Target, 8-oxo-dGTP diphosphatase from a Lentisphaerota bacterium: MKQQIIDVVAAVIYDCGGRILACQRPQGKPLAGFWEFPGGKVEPGESLGRALQRELQEELALQVTVLDEIYQLTVNTADGNRLLLHFIRALKQPGSEPVSCENQHFQWQAINQLETLDWLESDKEFVRYLMQPYRG

Starting minibinder, 75 residues: SREAIENLADHARAYLGEEAGDLTDETLRPNARFFFMEAAPLRSAQLFDDLVDILAEAYGEEQRERIEAEAERFQ

A model of the two together, with the target as the first chain:
């Protein structure tokens, strides 16, 4: 059985006030009510930045400036594959505001308040990393 | 990454151009701090110089020393 590595992008989106966009998993999905970074699987032939922009348009109708990948995590799936999560920093473009396109709730969260949200277990390591006084 | 550096500079130009009518003396410090904070992890002295120029163009050359003072806080 071949193990596949599936690239997944996760957007770390800053508004002009330095807050981070957090999304709450909608009803009808596993782990409904837990918080996550918006994103999704990279498609064949697609760059990480293009995947990020596509997923944000689909999920939030949101336009961003893509910056740098700042963190990686590997998550094993039940079917024997591995997800490689790419956490990529982005800035909300002026005049663009998120819209819930998939019934998710979302909010802009101050970095020092990130741990007040019930994050997916797989995201908690990154949240702790992001809350360090100096990024990078 | 070089691409991220270029994107941030382009973003700053677009943001300050879109917000030109809303730029006041009171918005200078928050905007400057935001851009220098986002630039710091990219570790580019040229980006900092570019951001100073971009902010000075938007806020006026007379504000350059004030902008440079904000940049120093993140270097």
């Amino acid at each position: 059985m071949k193990q596949q590595i599936i690239d997944v992008v996760a957007a770390v989106i800053y508004d002009c006030g330095g807050r981070i966009l957090a999304c709450q998993r909608p009803q009808g999905k596993p782990l409904a009510g837990f918080w996550e970074f918006p994103g999704g699987k990279v498609e064949p032939g697609e760059s990480l930045g293009r995947a990020l922009q596509r997923e944000l348009q689909e999920e939030l109708a949101l336009q961003v400036t893509v910056l740098d990948e700042i963190y990686q995590l590997t998550v094993n799936t039940a079917d024997g594959n591995r997800l490689l999560l790419h956490f990529i920093r982005a800035l909300k473009q002026p005049g663009s505001e998120p819209v819930s396109c998939e019934n998710q709730h979302f909010q802009w969260q101050a970095i020092n308040q990130l741990e007040t949200l019930d994050w997916l277990e797989s995201d908690k390591e990154f949240v702790r990393y992001l809350m360090q006084p100096y990024r990078g | 990454s070089r691409e991220a550096i270029e994107n941030l500079a382009d973003h700053a130009r677009a943001y300050l151009g879109e917000e030109a009518g809303d730029l006041t003396d009171e918005t200078l410090r928050p905007n400057a701090r935001f851009f220098f904070m986002e630039a710091a992890p990219l570790r580019s002295a040229q980006l900092f110089d570019d951001l100073v120029d971009i902010l000075a163009e938007a806020y006026g050359e007379e504000q350059r020393e004030r902008i440079e003072a904000e940049a120093e806080r993140f270097q």

The site lay mostly on the target's strands, where Tyr14, Leu67 and Leu91 offered hydrophobic surface among Asp15, Thr65, Val66, Asp68 and Arg89, with Cys16 and Pro94 in adjoining loops. The binder's first helix met it through Ala4, Asn7, His11, Tyr15 and Glu18, and its second through Phe34, Glu38, Pro41 and Leu42. All structures and outcomes here are model predictions, untested by experiment. Each mutant was compared with the template, meaning the best design up to that point, and mutations always refer to the binder.

Lysine in place of Phe34, on the second helix, was predicted to boost binding. The phenylalanine had rested against the target's Asp15, Cys16 and Leu91, whereas lysine kept only Cys16, and the binder's Glu38 lost its salt bridge to the target's Arg89. A positive charge near Asp15 might have helped, but no salt bridge appeared there, so the contacts left the gain unexplained. This mutant became the template.

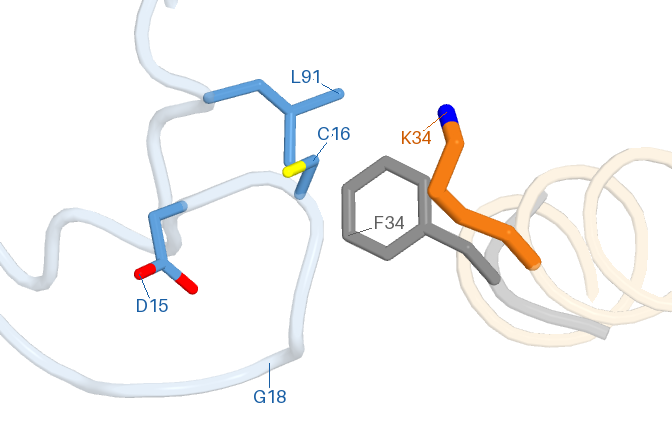
Lysine in place of Phe34 beside the target's Asp15, Cys16 and Leu91, with the old side chain gray, the new one orange and target residues blue. These views use one predicted model apiece and draw its polar contacts as dashes; the description keeps to bonds found in a majority of the models.

Glutamine in place of Asn7, together with aspartate in place of Glu38, was strongly disfavored by the calculation. Asn7 had hydrogen-bonded to the backbone of the target's Val66, while Glu38 had lain against Leu91 and made a backbone hydrogen bond with Arg89. The mutant had no reliable docked position. Both mutations kept the functional group but changed its reach, and either could have been responsible.

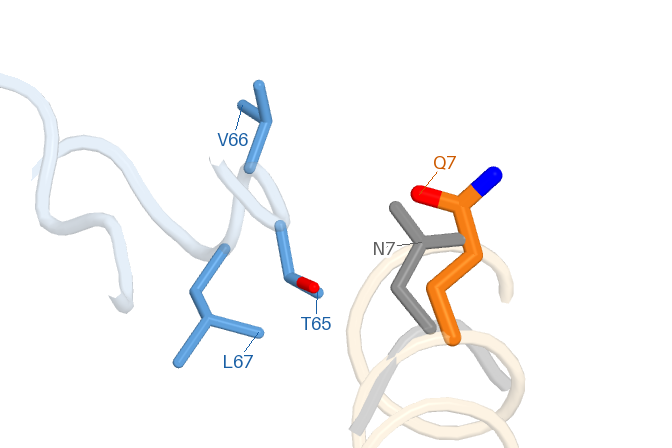
Glutamine in place of Asn7, overlaid on the template's pose near the target's Thr65, Val66 and Leu67.

A mutant with alanine in place of Ile5, isoleucine in place of Glu38 and glutamate in place of Ala45 was predicted to bind much more weakly. Positions 5 and 45 had no lasting target contact before or after. Ile38 kept the glutamate's contacts and added the target's Tyr14, but the binder's His11 stopped packing against Thr65 and its Pro41 left Arg89. New contacts from Asn7 and Lys34 apparently did not compensate.

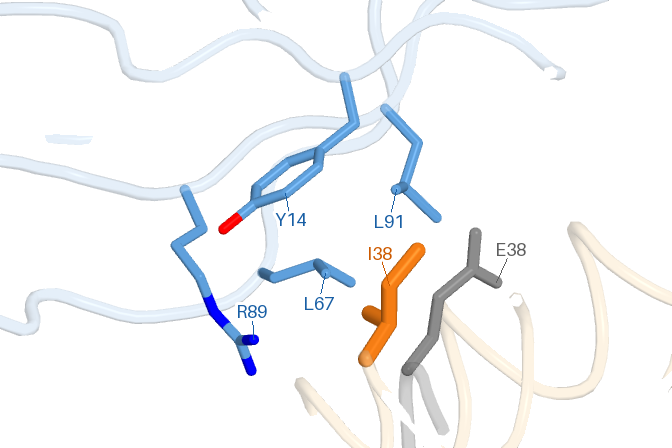
Isoleucine in place of Glu38, with the target's Tyr14, Leu67, Arg89 and Leu91.

Glycine in place of Ala4, valine in place of Leu8 and aspartate in place of Glu38 were together predicted to diminish binding sharply. Ala4 had sat against the target's Leu67, and Leu8 had grazed Leu67 and Leu91. The model could not place this mutant with any certainty. All three mutations removed carbon near those leucines, and glycine also tends to loosen a helix.

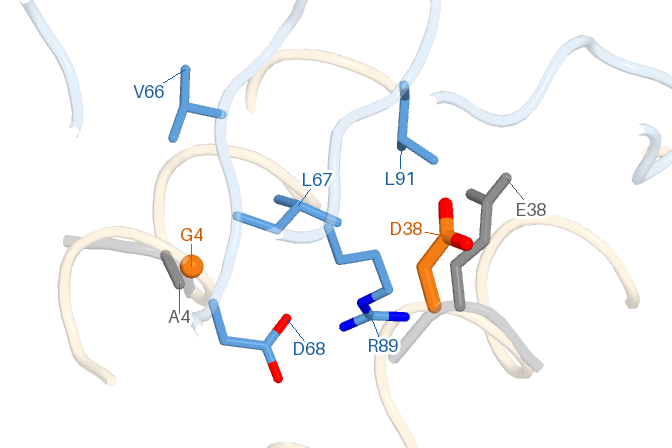
Aspartate in place of Glu38 and glycine in place of Ala4, overlaid on the template's pose by the target's Leu67, Arg89 and Leu91.

The calculation heavily disfavored valine in place of Leu8 combined with aspartate in place of His11 and tryptophan in place of Glu38. His11 had hydrogen-bonded to the target's Thr65 and packed against both Thr65 and Leu91. No dependable complex emerged. A charge where that ring had been, or a bulky indole at 38, could have spoiled the fit, though the effects could not be separated.

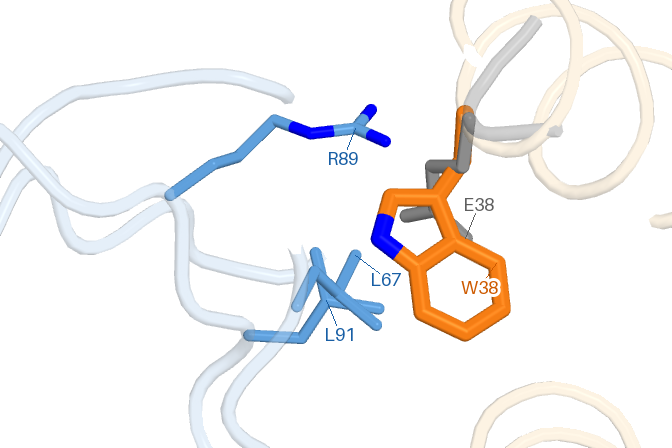
Tryptophan in place of Glu38, superimposed on the template's pose with the target's Leu67, Arg89 and Leu91.

With asparagine in place of His11 and aspartate in place of Glu38, the binder was predicted to bind far worse. Its position on the target was again uncertain. Asparagine can form hydrogen bonds but offers less surface than histidine to the target's Thr65 and Leu91. Aspartate at 38 had now appeared repeatedly in poorly placed mutants, though never on its own.

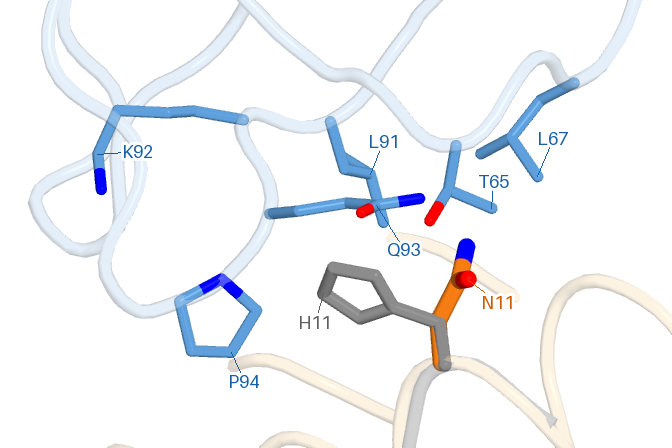
Asparagine in place of His11, overlaid on the template's pose near the target's Thr65 and Leu91.

Tryptophan in place of His11, paired with methionine in place of Glu38, left predicted binding about the same. Trp11 still covered the target's Thr65 and Leu91, and traded the Thr65 hydrogen bond for one to the Lys92 backbone. Met38 kept the earlier contacts and added Tyr14. Elsewhere, the binder's Asn7 settled against Thr65, its Tyr15 left Pro94, and its Glu19 formed a salt bridge with Lys92 while nearing the like-charged Glu97. Gains and losses may have canceled, and the template stayed.

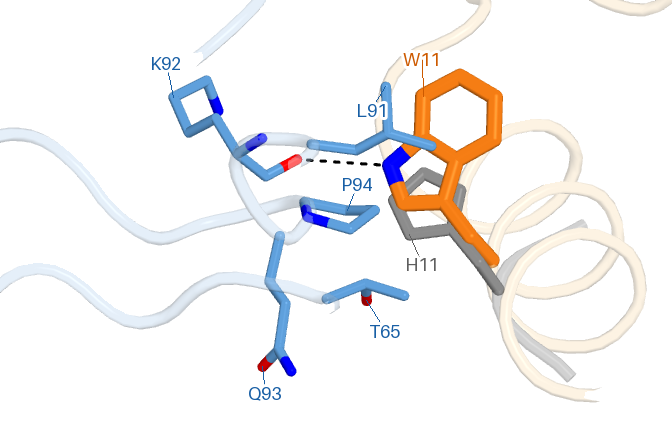
Tryptophan in place of His11, with the target's Thr65, Leu91 and Lys92.

Serine in place of Asn7 along with serine in place of Glu38 was predicted to diminish binding greatly. The model found no convincing way to dock it. Serine may have been too short to reach the target's Val66 backbone from position 7, or too polar to sit well against Leu91 from position 38.

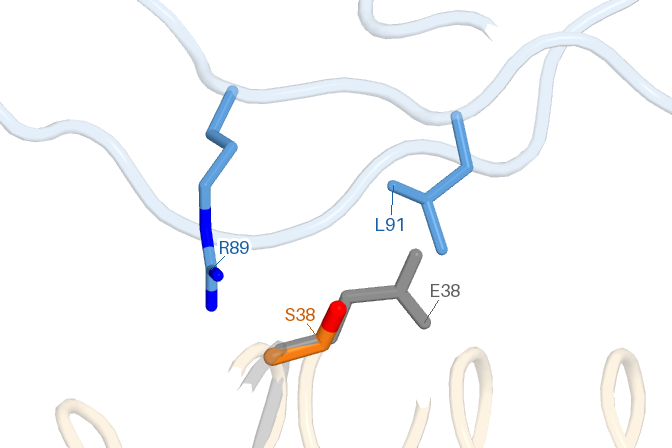
Serine in place of Glu38, laid over the template's pose beside the target's Arg89 and Leu91.

Much weaker binding was predicted for threonine in place of Glu38 with tryptophan in place of Arg43. Thr38 still touched the target's Leu91, but the backbone hydrogen bond with Arg89 was gone. Position 43, in a loop, made no persistent target contact as either residue. Threonine branches close to the backbone and suits helices poorly, which might have disturbed that bond.

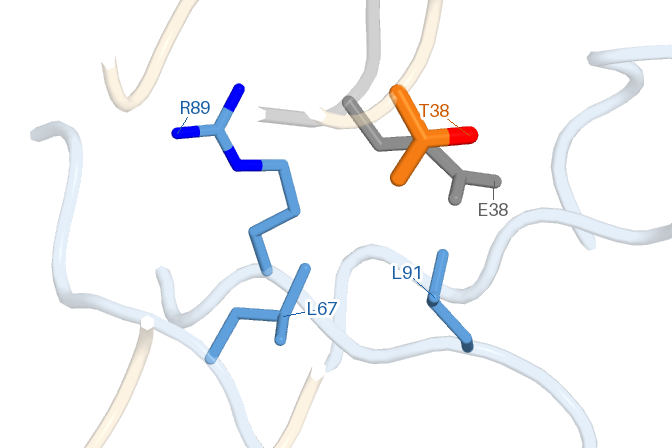
Threonine in place of Glu38, with the target's Leu67, Arg89 and Leu91.

Isoleucine in place of Glu38, this time alone, was strongly disfavored by the calculation. It held the backbone bond with the target's Arg89 and reached Tyr14, but gave up Leu91. The binder's Pro41 also came off Arg89, while Lys34 gained a hydrogen bond to the Cys16 backbone. The branched side chain may have shifted the helix, and it was enough to cause a large loss without the mutations at 5 and 45.

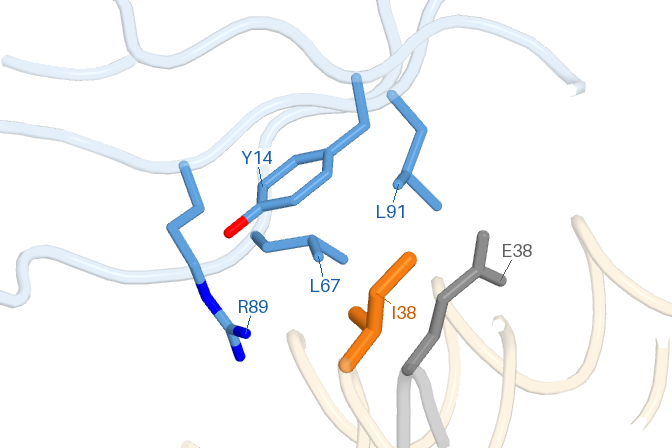
Isoleucine alone in place of Glu38, among the target's Tyr14, Leu67, Arg89 and Leu91.

Methionine in place of Glu38 by itself was predicted to bind much worse. It retained the target's Leu91 and the backbone bond with Arg89 and added Tyr14, so the contacts did not account for the drop. Since the same mutation had broken even alongside Trp11, the tryptophan appeared to have offset its cost.

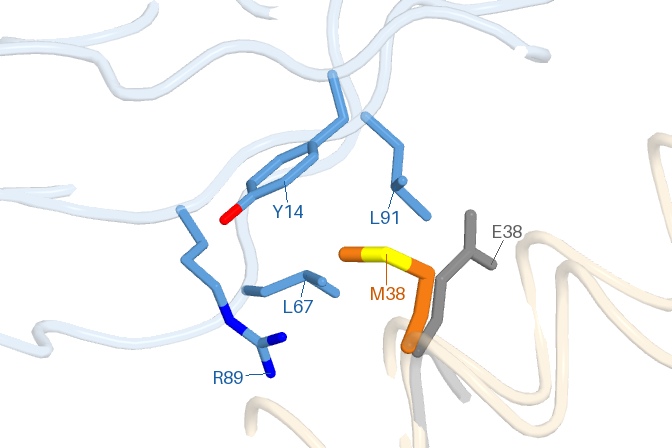
Methionine in place of Glu38, with the target's Tyr14, Leu67, Arg89 and Leu91.

Leucine in place of Lys34 was predicted to diminish binding severely. Lysine had lain against the target's Cys16, and the leucine mutant could not be docked reliably. Loss of the positive charge was not a sufficient explanation, because the starting design had docked with phenylalanine there.

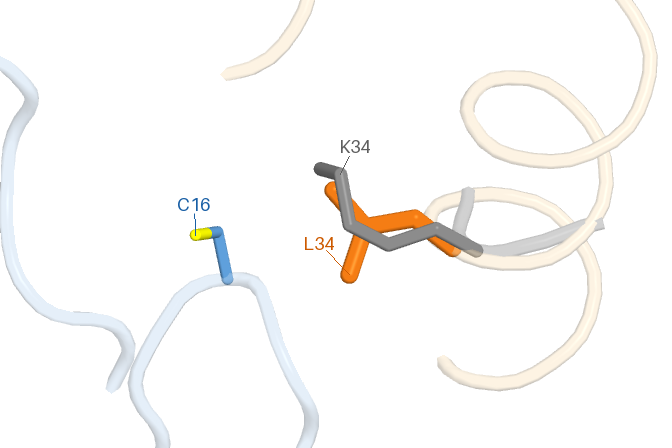
Leucine in place of Lys34, overlaid on the template's pose next to the target's Cys16.

Leucine in place of Lys34 together with methionine in place of Glu38 was predicted to bind more tightly. Leu34 packed against the target's Cys16 and Leu91. Met38 spanned Tyr14, Leu67 and Leu91 while keeping the backbone bond with Arg89, and the binder's Met37 joined it on Tyr14.

Each mutation had been very costly alone, so the gain belonged to the pair. Positions 34 and 38 are one helical turn apart, and making both nonpolar plausibly created a continuous hydrophobic face with no charged neighbor to bury. Both were carried into the new template.

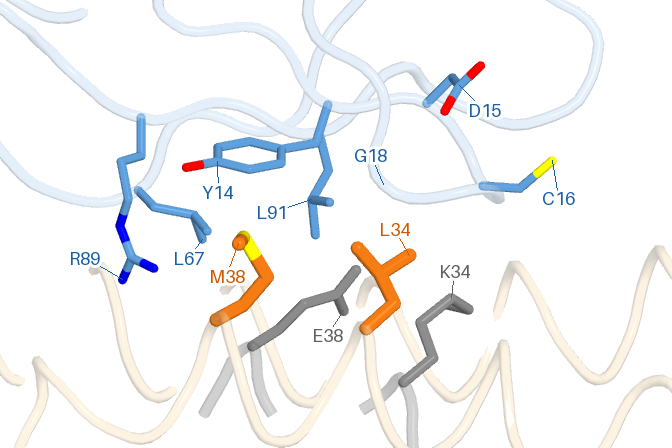
Methionine in place of Glu38 and leucine in place of Lys34, with the target's Tyr14, Cys16, Leu67, Arg89 and Leu91.

The calculation favored glutamine in place of Tyr15, alanine in place of Glu18 and histidine in place of Asn31, made together. Tyr15 had packed against the target's Cys16 and Pro94, which Gln15 only brushed. Ala18 rested on Pro94, where Glu18 had no stable contact in the template, and His31 lost the asparagine's faint touch on Cys16. Smaller side chains may have fitted the Pro94 loop better, but no single mutation could be credited. The template took on all three.

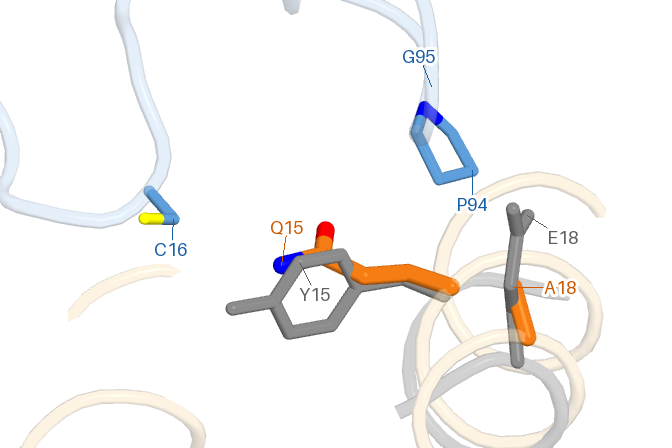
Glutamine in place of Tyr15 and alanine in place of Glu18, near the target's Cys16 and Pro94.

Glutamate in place of Leu42, on the second helix, was predicted to bind far more weakly. Leucine had packed against the target's Asp68, and the mutant had no well-defined pose. Setting one carboxylate beside another probably added repulsion while removing nonpolar packing.

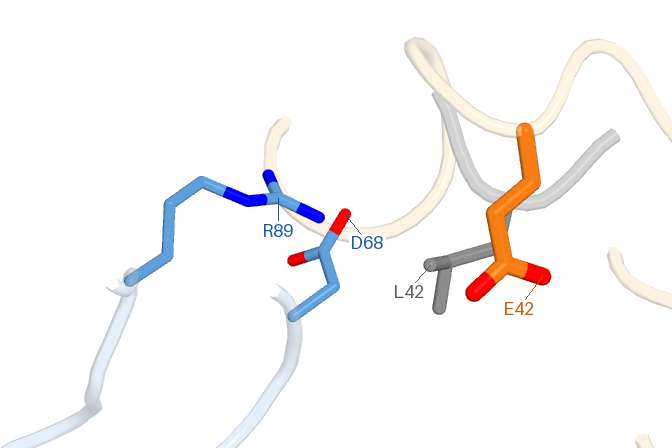
Glutamate in place of Leu42, overlaid on the template's pose by the target's Asp68 and Arg89.

Glutamine in place of Asn7, arginine in place of Gln15 and histidine in place of Leu34 were strongly disfavored as a set. Gln7 lost the hydrogen bond to the target's Val66 backbone and only skimmed that strand, and His34 kept Cys16 but lost Leu91. Arg15 packed against Cys16 and Pro94 and bonded to the Cys16 backbone, while the binder's Ala18 left Pro94 and its Met38 exchanged Leu67 for packing on Arg89. The losses on the strands seemed to outweigh the gains at the loops.

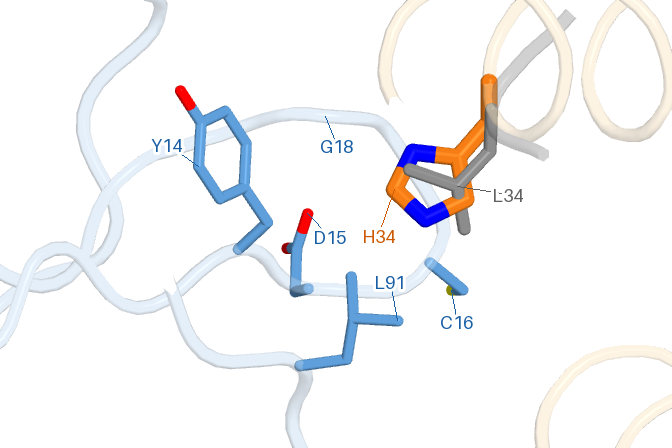
Histidine in place of Leu34, with the target's Tyr14, Asp15, Cys16 and Leu91.

For leucine in place of Asn7 plus glutamine in place of Met38, the prediction was much worse binding. No trustworthy pose was obtained. Leucine's side chain cannot hydrogen-bond to the target's Val66 backbone, and glutamine would bring a polar amide among Tyr14, Leu67 and Leu91. Either could have contributed.

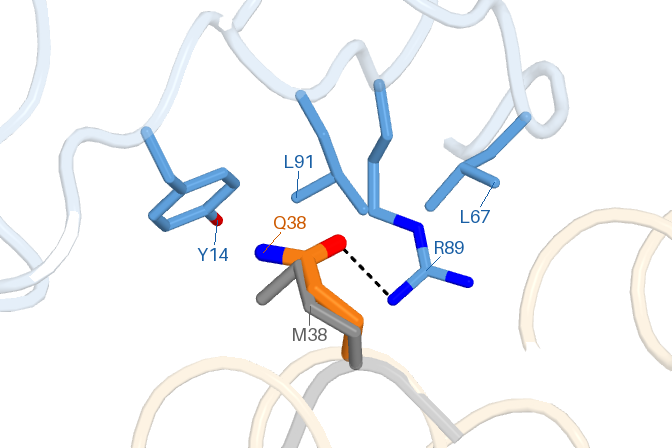
Glutamine in place of Met38, with the target's Tyr14, Leu67, Arg89 and Leu91.

Alanine in place of Met38 made little difference to predicted binding. Ala38 kept the target's Leu91 and the backbone bond with Arg89 but no longer reached Tyr14 or Leu67. The binder's Leu34 lost Leu91, and its Gln15 gained Pro94. Methionine's extra contacts were thus dispensable here, suggesting that being nonpolar and helix-friendly mattered more than size. The template kept Met38.

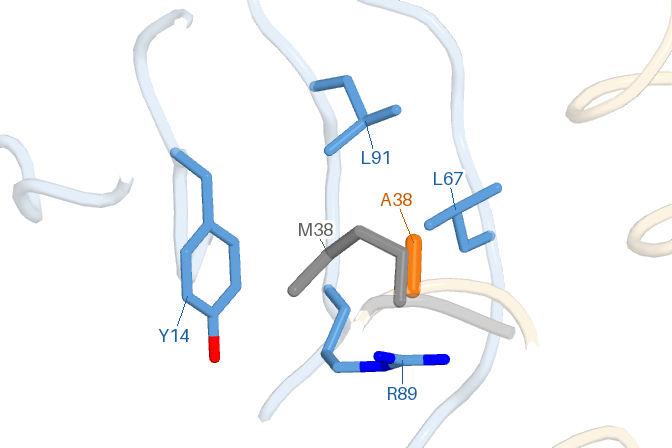
Alanine in place of Met38, with the target's Tyr14, Leu67, Arg89 and Leu91.

The best design overall carried Gln15, Ala18, His31, Leu34 and Met38. It had a well-defined modelled interface and was predicted to bind far better than the starting design.

Final sequence: SREAIENLADHARAQLGAEAGDLTDETLRPHARLFFMMAAPLRSAQLFDDLVDILAEAYGEEQRERIEAEAERFQ

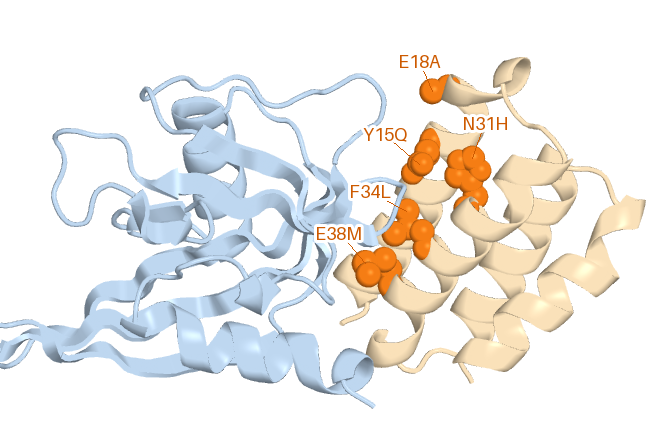
The final complex, with the target pale blue, the binder pale orange and side chains that differ from the start as orange spheres.

For this target, the predictions favored a nonpolar face on the binder's second helix, covering the target's Tyr14, Cys16, Leu67 and Leu91. That meant leucine at 34 paired with methionine or alanine at 38, the backbone bond with Arg89 intact, and Met37 and Pro41 alongside. Positions 34 and 38 needed choosing together, since leucine beside Glu38 and methionine beside Lys34 each fared badly as single mutations. Position 42 preferred leucine to an acid facing the target's Asp68.

On the first helix, the favored designs kept Ala4 against the target's Leu67, Asn7 bonded to the Val66 backbone, and a ring at 11 over Thr65 and Leu91, with tryptophan a possible alternative to histidine. Gln15 and Ala18 were favored near Pro94, though only as a group with His31. The calculations argued against isoleucine at 38 beside Lys34 and, on the weaker evidence of combined mutations, against replacing Asn7, shrinking His11, or putting aspartate, serine, threonine, glutamine or tryptophan at 38.